User: The target is a DUF3077 domain-containing protein from Pseudomonas.

Target sequence: MPPEKDRAPAFVPLHPDEPDCLMGVRKDATASDFHDAAMMRQEAALGVLEAVSGAPVHEMAGKSLQCFIGALWILTADSLALHKRAYELMSKSGKL

Starting minibinder: SVKKYISPVIKVVENIHEGLPEDTPQREKVAVIAAFLEELEEDDDDDDEDEAEAIVAALKLLKDILSGGSSYSPEEVEEKLKRARR

Predicted starting complex, target first:
């Protein structure tokens, strides 16, 4: 009989192909959870892109520009990984 | 959809390219990324996942180039982007 406290939800890597990935997702998350999280990140990245539309982005200080591109990269990569998780779950259960 | 996303990304990449001094090695590498993204936008045969994978690869390379850490030649940048698109 396992102890009750050993039933904590497990996490899996958000980016399974990344060797040092510290970010995880709950193993019990649903396809809808993944879709909503992916959409949130996609909408955030697009909103930031639209906010700087037409602005002279190259005039940012070098570190600020690097951080800006890094943020877009992170949001886009995380959104894609979350979408893949949603599609995985829908594919396994989507027949019924 | 990534279709709405790619155009503003292209605008940002082209703005960065315009701001780089003509004699810097980063300028040609950024131009390769801009050209790749323009071709990606024009090709409507790719599905959304393949397009998103290509955009992620482009942003990663751009981040590395801007950090001054990329040792890839412009030709190697193009090769990495083509592989990511598959």
């Amino acid at each position: 009989m396992p102890p009750e406290k050993d039933r904590a939800p497990a996490f899996v890597p958000l980016h399974p192909d990344e060797p040092d990935c510290l970010m995880g997702v709950r193993k019990d998350a649903t396809a809808s959870d993944f879709h909503d999280a992916a959409m949130m990140r996609q909408e955030a990245a697009l909103g930031v892109l639209e906010a700087v539309s037409g602005a002279p982005v190259h005039e940012m200080a070098g570190k600020s520009l690097q951080c800006f591109i890094g943020a877009l990269w992170i949001l886009t990569a995380d959104s894609l990984a979350l979408h893949k998780r949603a599609y995985e779950l829908m594919s396994k259960s989507g027949k019924l | 959809s990534v279709k709405k996303y790619i155009s503003p990304v292209i605008k940002v990449v082209e703005n960065i390219h315009e701001g780089l001094p003509e004699d810097t090695p980063q300028r040609e590498k950024v131009a390769v990324i801009a050209a790749f993204l323009e071709e990606l936008e024009e090709d409507d045969d790719d599905d959304d996942e393949d397009e998103a994978e290509a955009i992620v690869a482009a942003l990663k390379l751009l981040k590395d180039i801007l950090s001054g850490g990329s040792s890839y030649s412009p030709e190697e940048v193009e090769e990495k982007l083509k592989r990511a698109r598959r």

Expert: Every structure and outcome here is a computed prediction, with no binding measurements behind it.

User: What is the net effect of I55R with L62M?

Expert: A large predicted loss in binding. Originally, binder Ile55 grazes target Thr76 and binder Leu62 rests against target Ile69. The mutant cannot be placed reliably, so the cause is unclear, and the starting design remains the current lead.

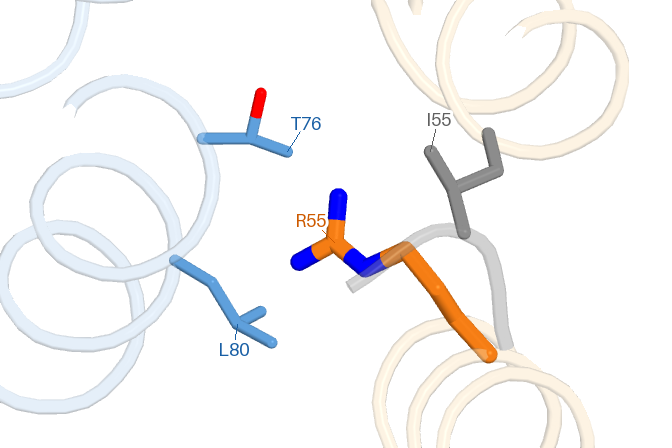
I55R overlaid on the earlier pose, with the old side chain gray, the new one orange, and target Thr76 and Leu80 blue. Throughout, dashed lines are the polar contacts of just the one model drawn; the text follows the consensus of the predictions, so the two can differ.

User: Describe the effect of A52V, E53R, L59Q and L66V.

Expert: Decline, predicted to be steep, with no dependable pose. Binder Glu53 normally pairs with target Lys84, and binder Leu59 meets target Leu72 and Trp73. Reversing that charge or making that hydrophobic contact polar could each hurt.

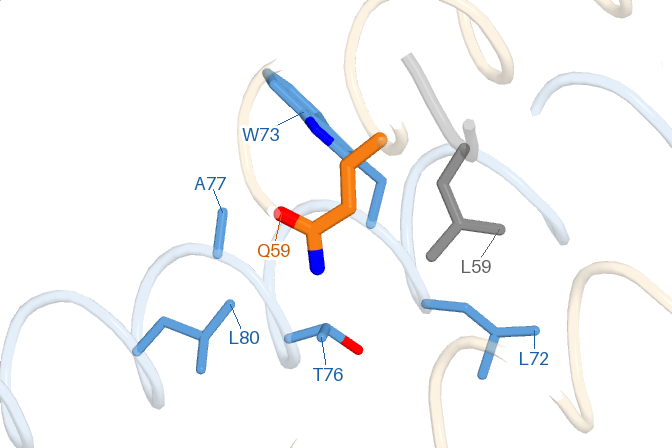
L59Q beside target Leu72, Trp73 and Thr76.

User: Is binding gained or reduced with N15D and K60R?

Expert: Neither; predicted binding is about the same, and neither mutation is kept. Like the asparagine, binder Asp15 hydrogen-bonds to target His58 and the backbone of Val57 and His58. Binder Arg60 preserves the contact with target Trp73.

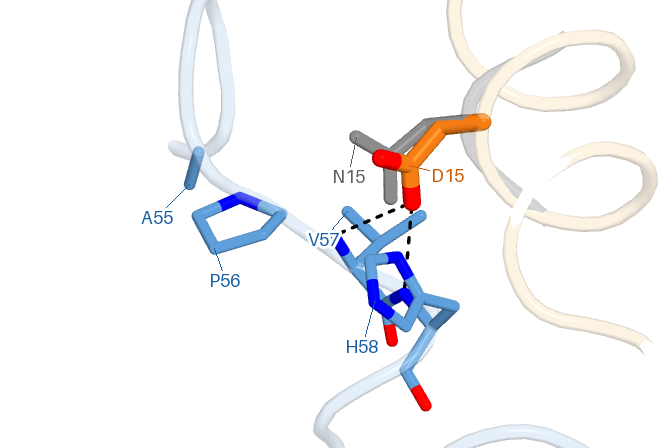
N15D beside target Pro56, Val57 and His58.

User: True or false: with P8Y and N15M, the mutant binds less well than the current lead.

Expert: True, far less well in the prediction. Binder Tyr8 reaches beyond target Leu49 to Leu46, Glu50 and Ser53. Binder Met15 touches target Val57 but loses the asparagine's hydrogen bonds, a plausible cost.

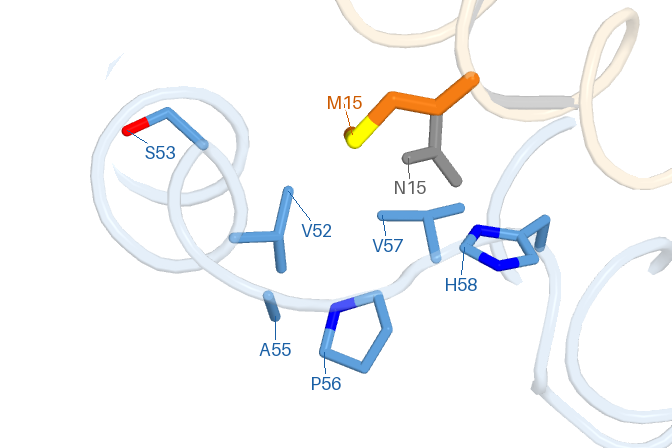
N15M beside target Pro56, Val57 and His58.

User: In which direction do N15D and K63Y push binding?

Expert: Upward in the prediction, so this mutant becomes the current lead. Binder Asp15 keeps the hydrogen bonds, while binder Tyr63 retains the lysine's contacts with target Gly70 and Trp73 and adds Gln66. A flat ring may suit the space over glycine. N15D made little difference alongside K60R, which points to the tyrosine without proving it.

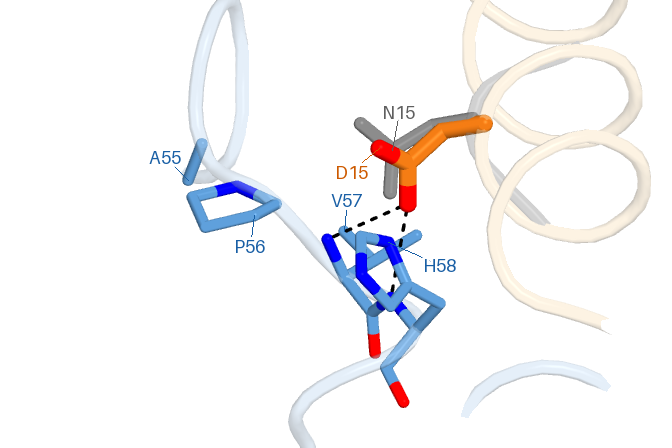
N15D with target Ala55 through His58.

User: What is the net effect of K4L, D15M, I16F and L66S?

Expert: A predicted loss. Binder Met15 trades hydrogen bonds for nonpolar contacts with target Val52, Val57 and Met60. Binder Phe16 and Ser66 both lose target Ile69, and binder Leu4 finds no stable partner. Their effects cannot be separated.

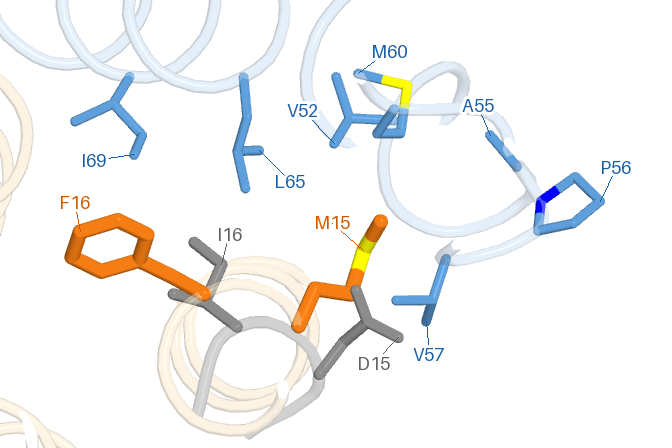
D15M and I16F near target Val57, Met60, Leu65 and Ile69.

User: Give me a verdict on P8V with K60F.

Expert: Decline, as modelled. Binder Val8 keeps target Leu49 and adds Glu50, and binder Phe60 lies against target Trp73 as the lysine did. These contacts don't explain the drop.

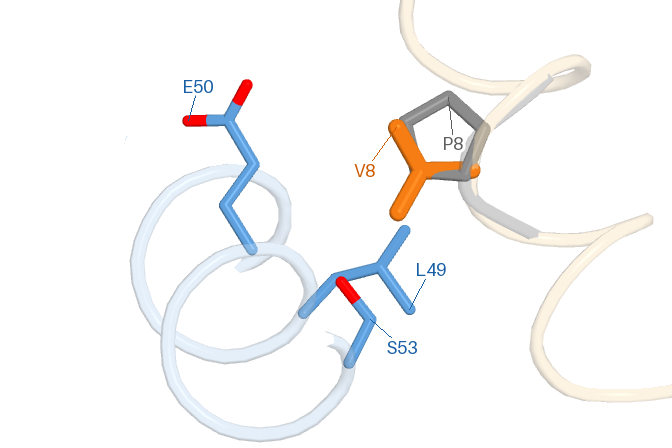
P8V beside target Leu49, Glu50 and Ser53.

User: Is binding gained or reduced with S1H, G19Y, V56I and L62M?

Expert: Greatly reduced, by prediction. Binder Tyr19 leans on target His58 and binder Ile56 adds target Leu80, but binder His1 and Met62 loosen from target Gln42 and Ile69, respectively. Binder Asp15 also loses its bonds to the target backbone, perhaps crowded by the new tyrosine.

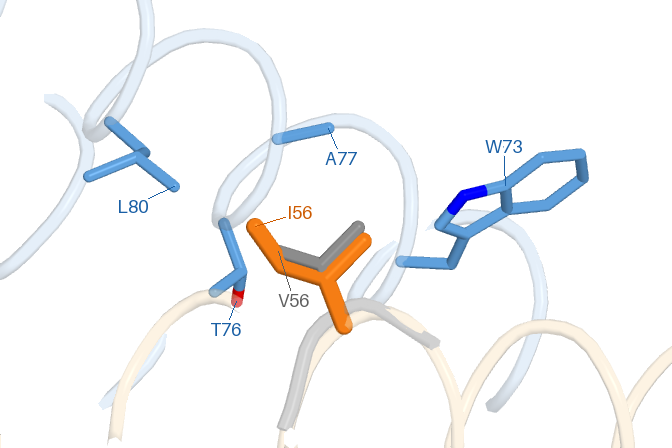
V56I beside target Thr76, Ala77 and Leu80.

User: True or false: V2S, P8Y, L59Y and L66S together weaken binding.

Expert: False; predicted binding is about equal, and the current lead stays. Binder Tyr8 again spreads beyond target Leu49, and binder Tyr59 adds target Thr76. That may offset binder Ser66 losing target Leu65 and Ile69. Binder Ser2 gives up only a marginal contact.

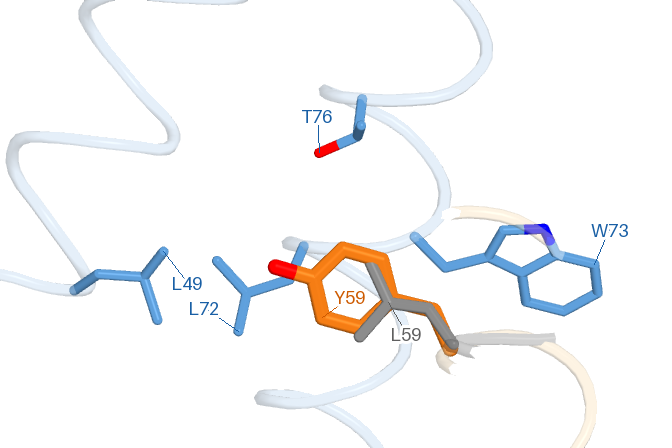
L59Y beside target Leu72, Trp73 and Thr76.

User: Which way do K4S and L66V push binding?

Expert: Hardly anywhere in the prediction, so neither is carried forward. Binder position 4 remains peripheral, and binder Val66 still covers target Leu65 and Ile69, suggesting that a smaller hydrophobic side chain suffices.

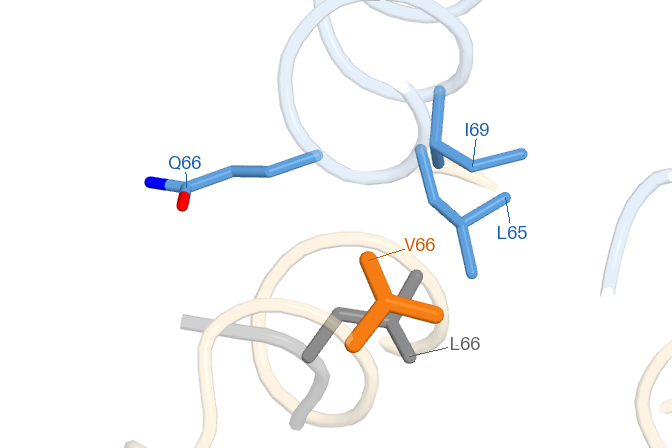
L66V beside target Leu65, Gln66 and Ile69.

User: What is the net effect of S1T with G19Q?

Expert: A large predicted loss. Binder Thr1 keeps the backbone hydrogen bond to target Gln42. Where glycine only brushed target His58, binder Gln19 bonds to the backbone of target Val57, while binder Asp15 loses its backbone partners there. The two side chains may compete for one site.

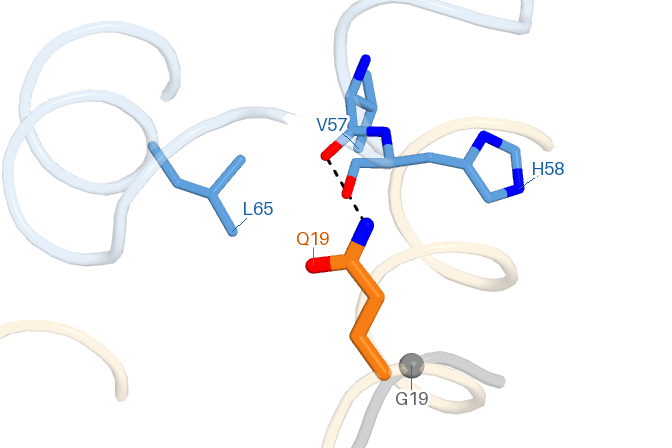
G19Q beside target Val57, His58 and Leu65.

User: What follows from S1D and L66F?

Expert: Decline, as computed. Binder Asp1 still bonds to target Gln42. Binder Phe66 keeps target Leu65 and Ile69 but loses the backbone hydrogen bond to Gln66. Binder Asp15 slips off target Pro56 and Val57, possibly because the bulkier ring shifts the fit.

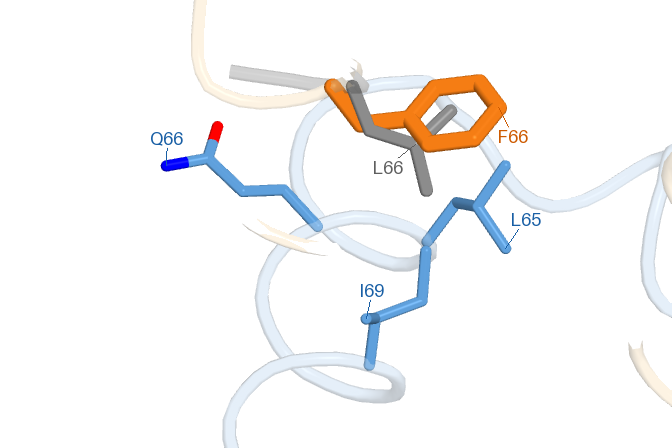
L66F beside target Leu65, Gln66 and Ile69.

User: Is binding gained or reduced with S1Y, G19Y, E53D and S67Q?

Expert: Sharply reduced, in the prediction. Binder Tyr1 and Tyr19 settle against target Gln42 and His58, respectively, while binder Gln67 stays marginal. Binder Asp53 keeps the salt bridge to target Lys84 but loses Leu80. Binder Asp15 packs less against target Val57, again suggesting crowding.

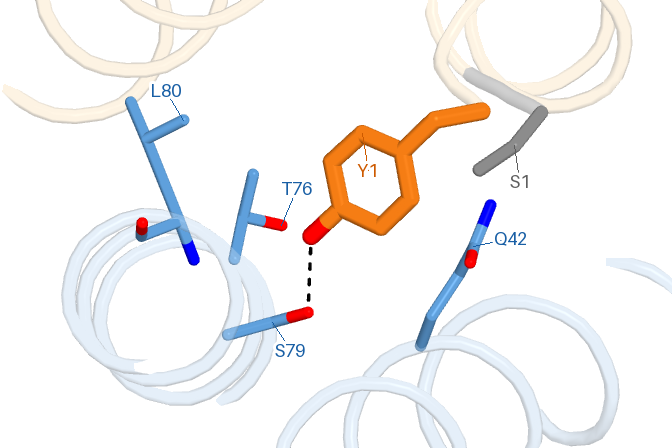
S1Y near target Gln42, Ser79 and Leu80.

User: True or false: with Y5L, E49M, A52R and S67G, binding falls below the current lead's.

Expert: False; it is predicted to bind better and becomes the current lead. Binder Arg52 keeps the alanine's contact with target Leu80 and adds hydrogen bonds to Gln42, Ser79 and His83. Binder Met49 extends from target Lys84 to Leu80 and His83. Binder Leu5 still touches target Thr76, without the tyrosine's hydrogen bond, and binder Gly67 remains peripheral. The added contacts probably help, but no mutation is tested alone.

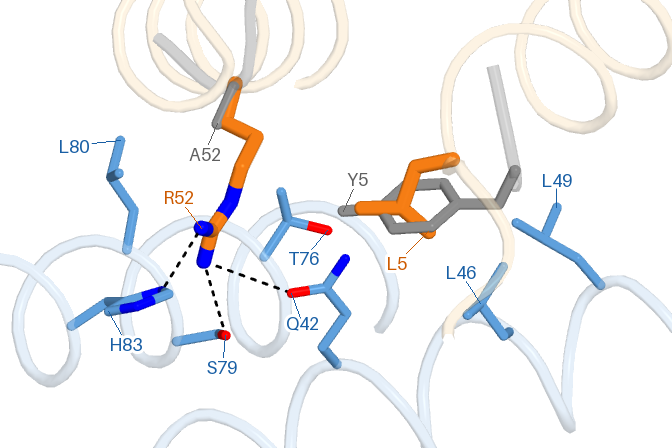
Y5L and A52R near target Gln42, Leu46, Thr76, Ser79 and His83.

User: In which direction do V9A and V56S push binding?

Expert: Downward, as modelled. Binder position 9 only skims target Leu49 either way. Binder Val56 fits against target Thr76 and Ala77, which the smaller, polar serine scarcely reaches, a likely cost. Binder Arg52 also loses its bond to target Ser79.

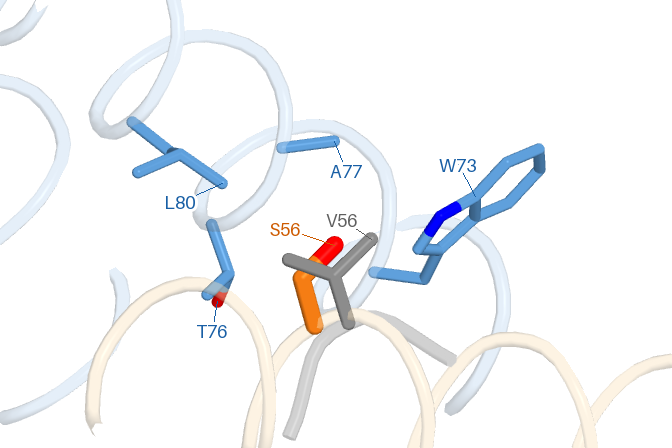
V56S beside target Trp73, Thr76 and Ala77.

User: What is the net effect of K3R with L62R?

Expert: A large predicted loss, with the binder docked differently. Binder Lys3 and Leu62 contact target Leu46 and Ile69, respectively, but neither arginine finds a lasting partner. A charge facing hydrophobic target Ile69 may be the problem.

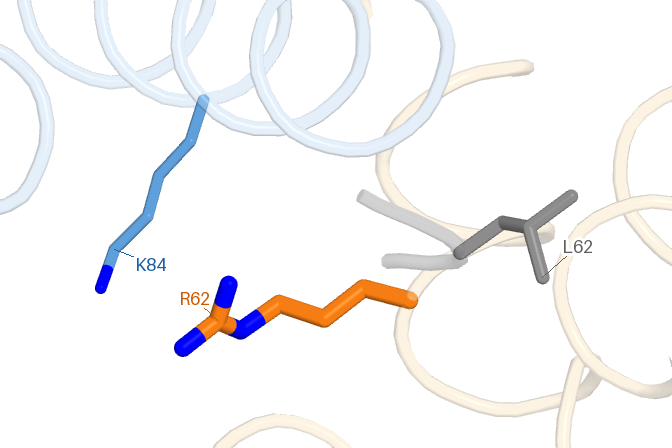
L62R with target Lys84, the old binder overlaid on the new pose.

User: Sum up R52T, L59Y, K60W and Y63V.

Expert: Decline, predicted to be large. Binder Thr52 loses the arginine's hydrogen bonds, and binder Val63 exchanges target Gly70 and Trp73 for Ile69. Binder Tyr59 and Trp60 both keep target Trp73. The shortened side chains are plausible causes, though neither is isolated.

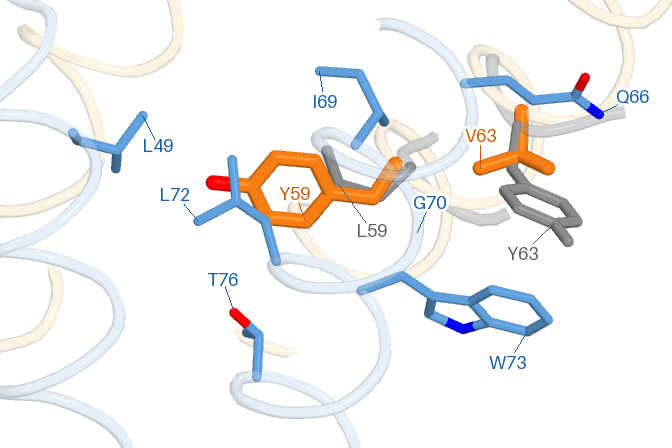
L59Y and Y63V near target Ile69, Gly70, Leu72 and Trp73.

User: Which design is best overall?

Expert: The one carrying Y5L, N15D, E49M, A52R, K63Y and S67G. It is predicted to bind far better than the start, with a confidently modelled interface.

Final sequence: SVKKLISPVIKVVEDIHEGLPEDTPQREKVAVIAAFLEELEEDDDDDDMDEREAIVAALKLLYDILGGGSSYSPEEVEEKLKRARR

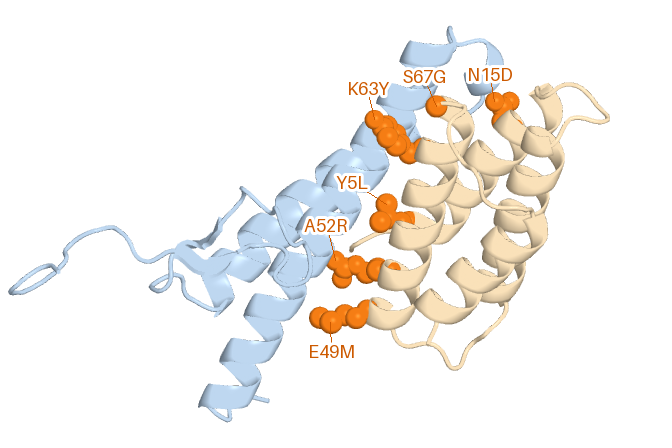
The final complex, with the target pale blue, the binder pale orange and side chains that differ from the start as orange spheres.

User: What does this target want from a binder?

Expert: The predictions favor a hydrophobic middle with polar anchors at either end. On the binder's first helix, Leu5 and Pro8 cover target Ala45, Leu46 and Leu49, and binder Ile16 meets target Leu65 and Ile69. On its third helix, nonpolar Val56, Leu59, Leu62 and Leu66 and aromatic Tyr63 follow the target helix from Leu65 to Ala77.

At one end, the predictions favor a short hydrogen-bonding residue, aspartate or asparagine, at binder position 15, facing target Val57 and His58. At the other, they favor a combination: binder Met49 against target Leu80, binder Arg52 reaching target Gln42, Ser79 and His83, and binder Glu53 pairing with target Lys84.

On the binder, they argue against methionine at 15, enlarging Gly19, serine at 56 and replacing Leu62, although each warning comes from mutants carrying other changes too.